# Designing a minibinder against a BrnT family toxin

An exposed strand edge beside a cluster of positive charges poses a mixed chemical problem. A binder must satisfy backbone hydrogen bonds, cover nonpolar side chains and accommodate lysines and arginines that are already comfortable in water. The target here, a BrnT family toxin from Alphaproteobacteria, presents such a site.

Target sequence, possibly one domain of the protein: MEFEWDEAKDRANRAKHGIGFEEAARVFLAAHVTVAARPGPDGEARWKVLGPLKRGMIAAVIHTDRQGRIRIISARPAKRRERRIYYGTDSPGQT

Starting minibinder, 75 residues: QPELEEVFVRFLNILNGRSFYVEANYDVKSRTASWRVRGVETEEERAAAEAVIARMNAIHMEDIVQAAEEDDDDQ

Folding the sequences together gives this model.
């Protein structure tokens, strides 16, 4: 699984949310939930992935798919509704 | 104002180094979901998939629609 991103967006995301895209990519390597997301400005399909980062935070990671590569668009802490969706999976140890 | 007609959701689960999926397309108008299970080969995997479906049946599918419609860029 290969990842890509805009370096300027990575820097902005780290400044805004405290999450770098290299870290965000780790959600794809564990159990996670994918939901359709609003398309990009050019109509390209986007996806929202809900999954765990370090310290047990659930992140919402927006991406698009480019010929087998995952392009990360943004990453932020998941909102309460998104956490409810994630914990509806068979996730270990969350009570 | 465009409205979503259908929302795709997929749960990727990992057990014993293997991945399996529980997927649904939720029809917004009828408020119904069509569940599919992919990649299940063991009894343990099957039980985990059934648990996901049971939990999702207990959750309001409106949460999935709202998550899909939400603006994901921090305003």
């Amino acid at each position: 699984m290969e990842f890509e991103w805009d370096e300027a967006k990575d820097r902005a995301n780290r400044a805004k949310h405290g999450i770098g895209f290299e870290e965000a990519a780790r959600v794809f390597l564990a159990a996670h939930v994918t939901v359709a997301a609003r398309p990009g400005p050019d109509g390209e399909a986007r996806w929202k992935v809900l999954g765990p980062l370090k310290r047990g935070m659930i992140a919402a990671v927006i991406h698009t798919d480019r010929q087998g590569r995952i392009r990360i668009i943004s990453a932020r802490p998941a909102k309460r509704r998104e956490r409810r969706i994630y914990y509806g999976t068979d996730s270990p140890g969350q009570t | 104002q465009p409205e979503l007609e259908e929302v795709f959701v997929r749960f990727l689960n990992i057990l014993n180094g293997r991945s399996f999926y529980v997927e649904a397309n939720y029809d917004v108008k009828s408020r119904t979901a069509s569940w599919r299970v992919r990649g299940v080969e063991t009894e343990e995997e099957r039980a985990a998939a059934e648990a996901v479906i049971a939990r999702m049946n207990a959750i309001h599918m409106e949460d999935i629609v709202q998550a899909a419609e939400e603006d994901d860029d921090d305003q």

All structures and effects on binding described here are computed, not measured.

In the starting design, binder F8, R10 and L12 in strand 1 pair through their backbones with target A36, T34 and H32. Helix 1 reaches target G88 and T89, while helix 2 and the acidic tail after it meet target I85 and several basic residues. Each variant is compared with the baseline, the best design so far. Swaps always refer to the binder, and target residues are identified as such.

## 1. D73Y

Binder D73, in the tail, only grazes target S74. With tyrosine in its place, predicted binding is essentially unchanged, and the swap is not kept. The ring brushes target K16 and S74, probably too lightly for its added surface to matter.

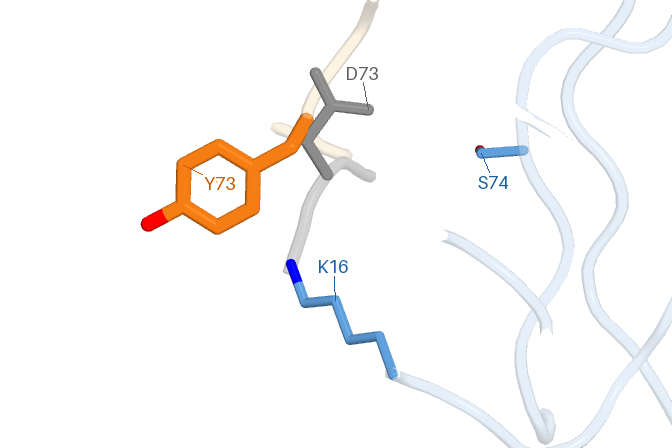
D73Y near target K16 and S74, with the old side chain in gray, the new one in orange and target residues in blue. Each close-up shows one of several predicted models, with close polar atoms joined by dashes; only those that persist from model to model count as bonds in the text.

## 2. I14F, R55H, D63F and D74H

Binder I14 in strand 1 rests against target A30 and A31, and R55 in helix 1 against target G88 and T89. D63 in helix 2 forms salt bridges with target R81 and R84 and touches target I85, while D74 in the tail has no steady partner. The variant scores far below the baseline and is discarded.

F14 adds contact with target L29, H55 hydrogen bonds to the backbone of target I85, and H74 bonds to target R46. F63 lies against both target arginines but cannot form salt bridges. That loss is a plausible cause, although no swap is isolated.

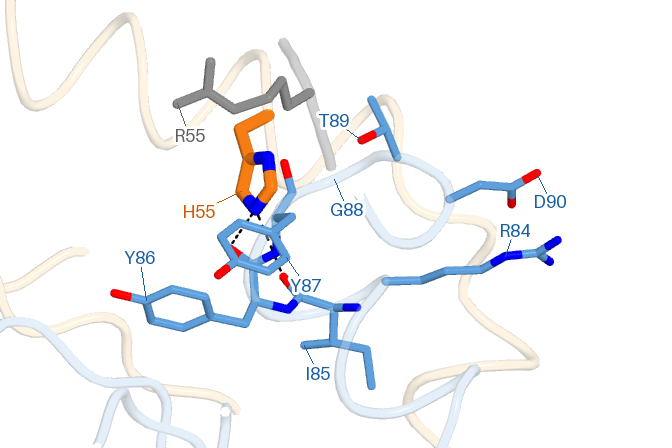
R55H beside target I85, Y87, G88 and T89.

## 3. F11H

Binder F11, in strand 1, lies against target V33 and T89. Histidine is predicted to be tolerated, with no gain, so the baseline stands. H11 retains only target V33, while binder I59 gains contact with target I85 and G88. Small gains and losses may cancel.

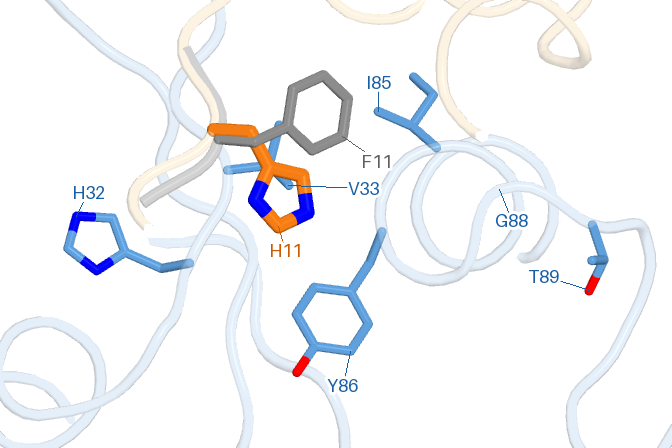
F11H among target V33, I85 and T89.

## 4. V52I

Binder V52, in helix 1, makes glancing contact with target T89. Isoleucine scores about level with the baseline and is not adopted. Despite its extra carbon, it finds no steady partner, suggesting that this position is peripheral.

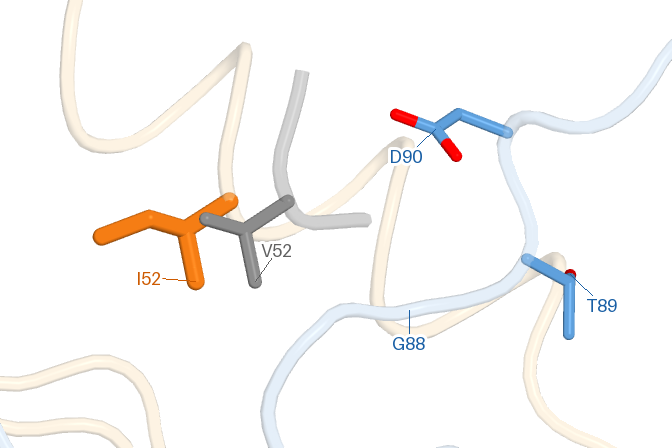
V52I near target G88, T89 and D90.

## 5. E69Q

This swap removes the charge from binder E69, a helix 2 residue just within reach of target R38. Predicted binding is about the same, and glutamate stays. Glutamine makes equally faint contact, so there was probably no strong ion pair to lose.

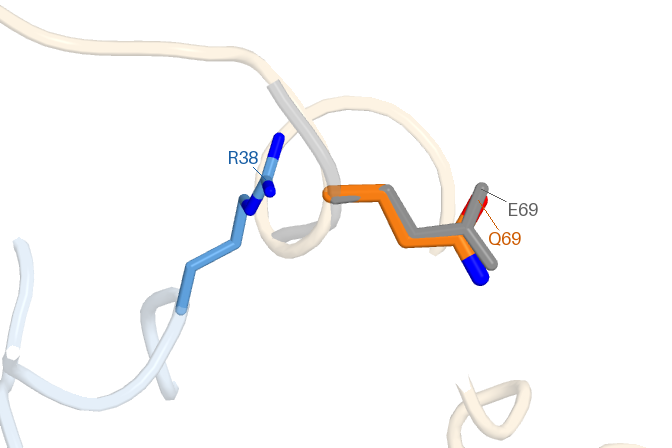
E69Q beside target R38.

## 6. E70D

Binder E70, in the tail, leans on target K79 and forms a salt bridge with it, close to the like charge of target E82. The shorter aspartate is expected neither to help nor to hurt, and is not retained.

D70 pairs with target K48, K79 and R81, still near target E82. Extra salt bridges may add little because charged groups give up favorable contact with water to form them.

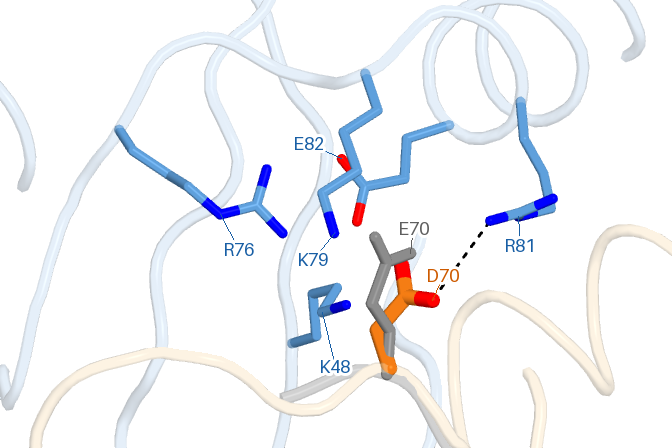
E70D among target K48, K79, R81 and E82.

## 7. F8E

Binder F8, in strand 1, shares a backbone hydrogen bond with target A36. Glutamate here is predicted to be damaging, so phenylalanine remains. E8 preserves the bond and contacts target W47. The cost therefore seems to come from the side chain: a flexible, charged group may suit this spot beside a tryptophan less well than an aromatic ring.

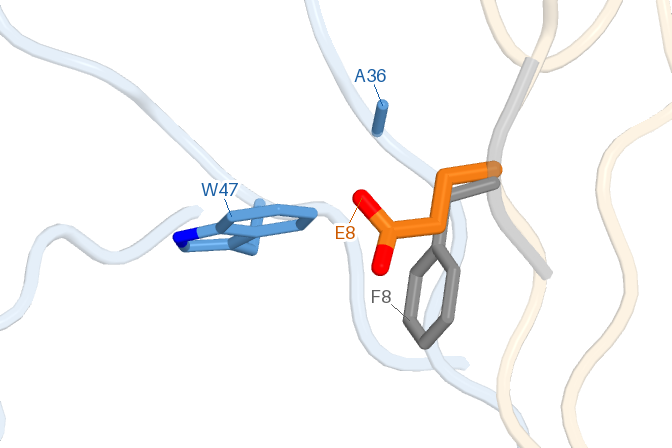
F8E beside target A36 and W47.

## 8. R10N

Further along strand 1, binder R10 pairs with the backbone of target T34. Predicted binding is reduced with asparagine, and the swap is dropped. N10 makes the same bond, so the contacts do not explain the result. The long arginine side chain may help support the paired strand.

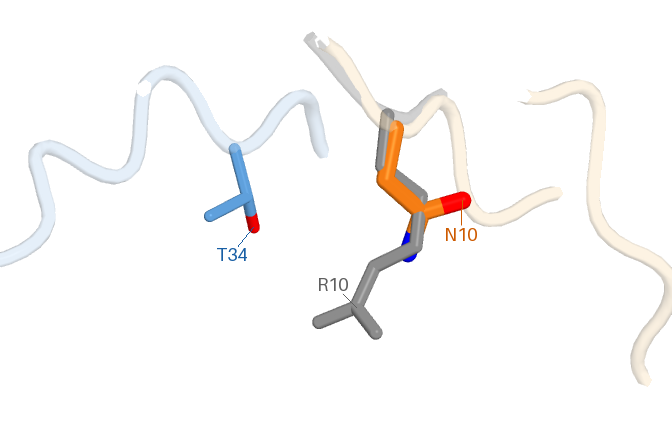
R10N beside target T34.

## 9. A67D

Binder A67, in helix 2, hydrogen bonds through its backbone to target K48. Aspartate scores roughly even with the baseline and is not carried forward.

D67 forms a salt bridge with target K48 and touches target I85, but sits near the negative target E82. The binder also shifts, losing the bond from F8 to target A36 and the bridge from D63 to target R81. These costs may offset the new pairing.

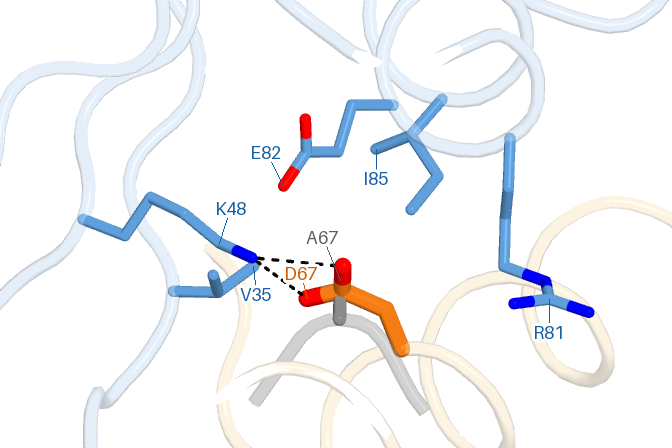
A67D among target K48, E82 and I85.

## 10. R55M

Binder R55 extends from helix 1 over target G88 and T89. Methionine is predicted to be tolerated without benefit, leaving the baseline as it is. M55 lies against target Y87 and G88, which suggests that a long neutral chain can serve here as well as a charged one.

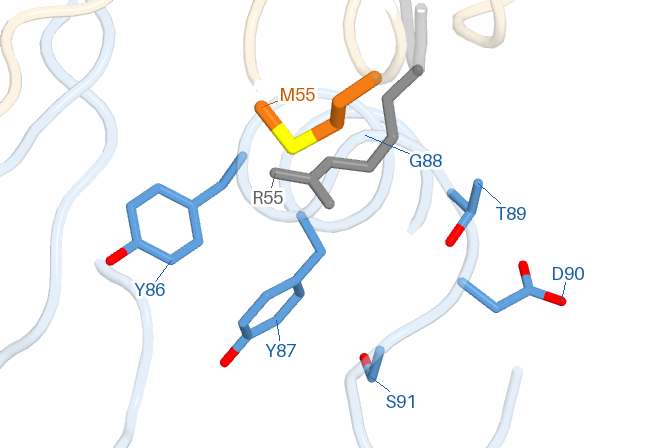
R55M beside target Y87, G88 and T89.

## 11. R10V, I14V, A48M and V52N

In strand 1, binder R10 pairs with target T34, and I14 touches target A30 and A31. In helix 1, A48 has no steady target contact and V52 skims target T89. Together the swaps are expected to hurt severely, and none is kept.

The variant cannot be placed on the target with confidence, so its contacts are unknown. Altering strand and helix together may disturb the binder's fold, but no single swap can be blamed.

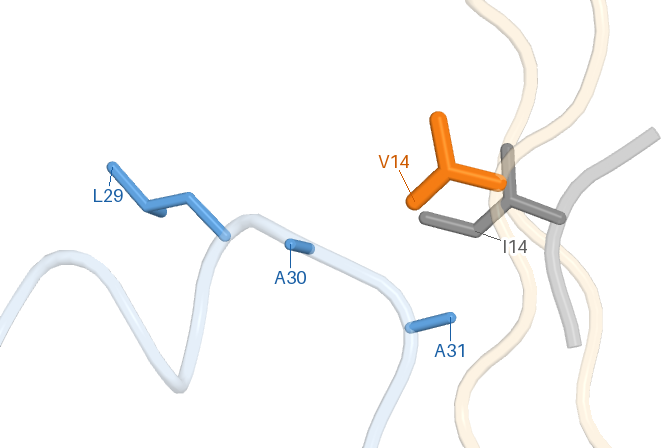
I14V with target L29, A30 and A31.

## 12. F11Y

This swap adds a hydroxyl to binder F11, the strand 1 ring that meets target V33 and T89. Predicted binding is effectively unchanged, and the baseline holds. Y11 keeps target V33 and exchanges the other contact for a hydrogen bond to the backbone of target I85, apparently an even trade.

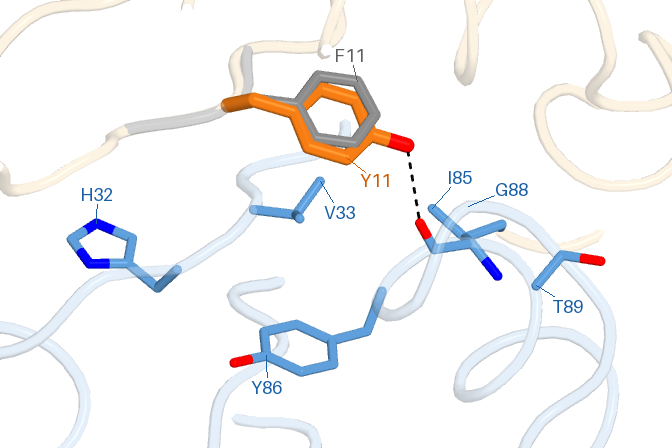
F11Y among target V33, I85 and T89.

## 13. I64M

Binder I64, in helix 2, sits against target I85. The methionine variant scores below the baseline and is set aside. M64 touches the same residue, so the contacts alone give no explanation. Isoleucine branches next to the backbone and may offer a firmer, better fitting surface.

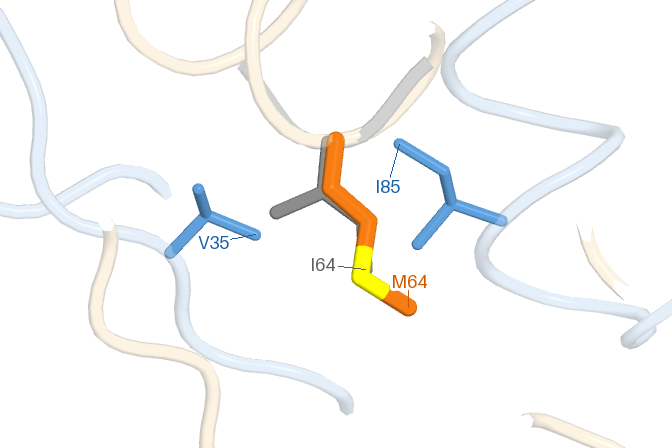
I64M beside target V35 and I85.

## 14. A67V

Binder A67 holds target K48 by a backbone hydrogen bond, with only a methyl group projecting from helix 2. Valine is predicted to be advantageous, and this variant becomes the baseline.

V67 keeps the bond and nestles among target V35, K48, R81, E82 and I85. It probably fills space that alanine left open, since even charged residues have nonpolar stems to lean on. Unlike aspartate, it brings no negative charge toward target E82.

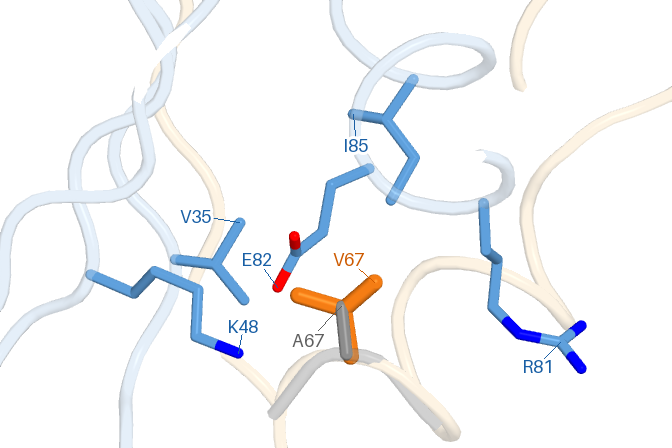
A67V among target V35, K48, R81, E82 and I85.

## 15. F8I

In this baseline, binder F8 rests on target W47 as well as pairing with target A36. Predicted binding is greatly reduced with isoleucine, and the swap is rejected. I8 maintains the strand pairing but loses the tryptophan contact. Taken with F8E, this suggests that the position needs the reach and flat face of a ring, beyond simple hydrophobicity.

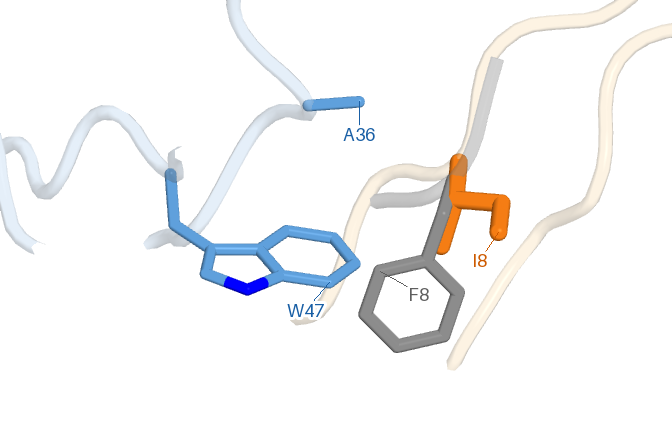
F8I beside target A36 and W47.

## 16. H60P

Binder H60, in the loop between the helices, contacts target R84, G88 and T89. Proline is expected to help, and joins A67V in the baseline.

P60 only brushes target R84. Elsewhere, binder P2, V9 and F11 gain contacts with target R38, V35 and T89 respectively, while helix 2 loses some packing. Proline restricts the backbone, so it may favor a loop shape that seats the rest of the binder better.

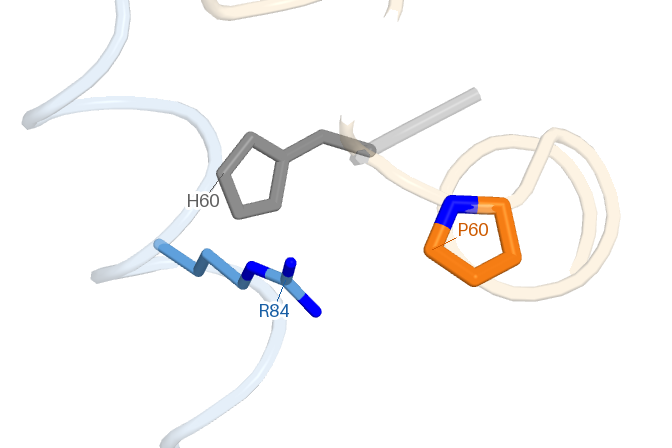
H60P near target R84, with the old binder superimposed on the new pose.

## 17. F11W, A58R, Q66K and D73A

Binder F11 in strand 1 touches target V33 and T89, and A58 in helix 1 grazes target R84. Q66 in helix 2 lies along target R81, and D73 in the tail now forms a salt bridge with target K16. The variant scores above the baseline, and all four swaps are carried forward.

W11 keeps target V33 and hydrogen bonds to the backbone of target I85. Binder R55 and M56 gain contacts with target Y87. R58 and A73 have no steady partners, and K66 stays against target R81 despite their like charges. Tryptophan may contribute, but it is not tested alone, and tyrosine made a similar bond without benefit.

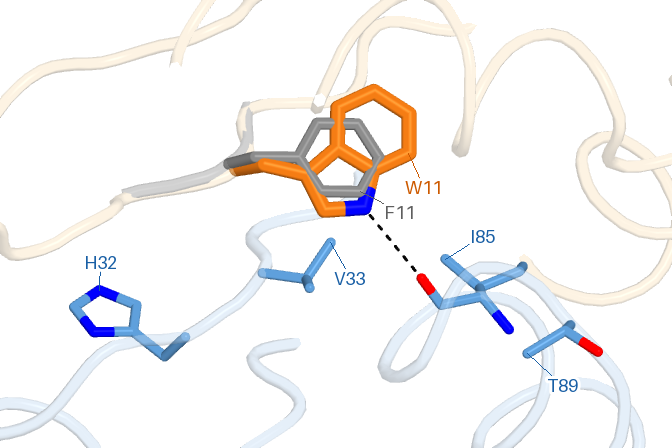
F11W among target H32, V33, I85 and T89.

## 18. I64L

This swap moves the branch point of binder I64, the helix 2 residue resting on target I85. Leucine is predicted to be damaging, so isoleucine stays.

L64 still meets target I85, but binder W11 and R55 lose their hydrogen bonds to the backbone of target I85 and Y87. As with methionine, a different nonpolar shape seems to fit less well, here perhaps unsettling neighboring contacts.

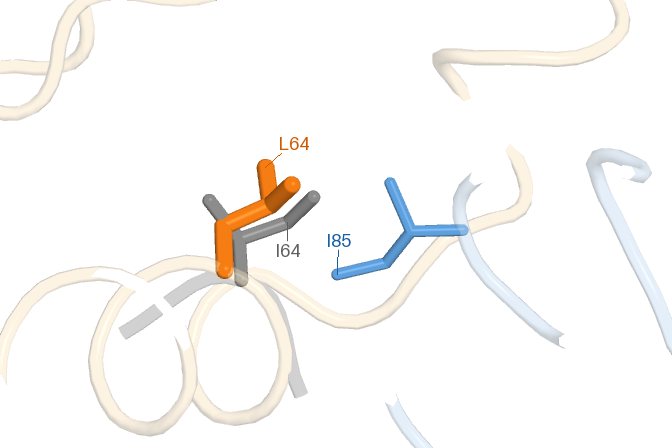
I64L beside target I85.

## 19. K66E

Binder K66, in helix 2, lies against the likewise positive target R81. Reversing its charge leaves predicted binding about unchanged, and lysine is retained. E66 forms a salt bridge with that arginine, while binder M56 loses contact with target Y87. The changes may cancel, or water may screen the charges enough that their sign matters little.

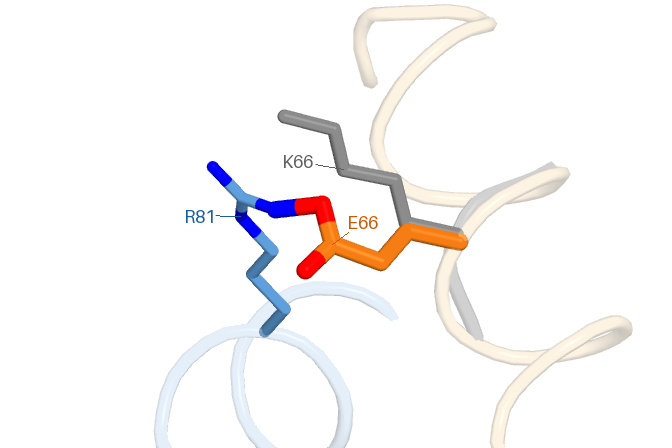
K66E beside target R81.

## What this target wants from a binder

The best design is variant 17, carrying F11W, A58R, H60P, Q66K, A67V and D73A. It scores far above the starting design, and its interface is predicted with confidence.

Final sequence: QPELEEVFVRWLNILNGRSFYVEANYDVKSRTASWRVRGVETEEERAAAEAVIARMNRIPMEDIVKVAEEDDADQ

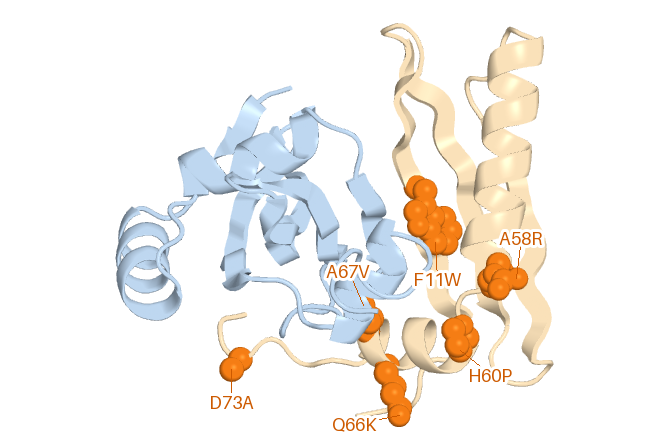
The whole final complex, with the target in pale blue, the binder in pale orange and side chains that differ from the start as orange spheres.

The predictions favor a binder strand paired with target H32, T34 and A36, with phenylalanine at binder position 8 and arginine at 10. Position 11 accepts several aromatic rings against target V33. In helix 2, they favor compact, branched nonpolar side chains around target I85, specifically isoleucine at 64 and valine at 67, preceded by proline at loop position 60.

Acidic residues complete the modelled interface. Binder D63 pairs with target R81 and R84, binder E70 and D72 with target K48 and R76, and binder D74 with target K16. Additional salt bridges from positions 66, 67 or 70 bring no clear predicted gain.

The predictions argue against replacing the ring at 8, putting asparagine at 10 or reshaping the side chain at 64. Removing the charge at 63 is also suspect, although that evidence comes only from a combined variant.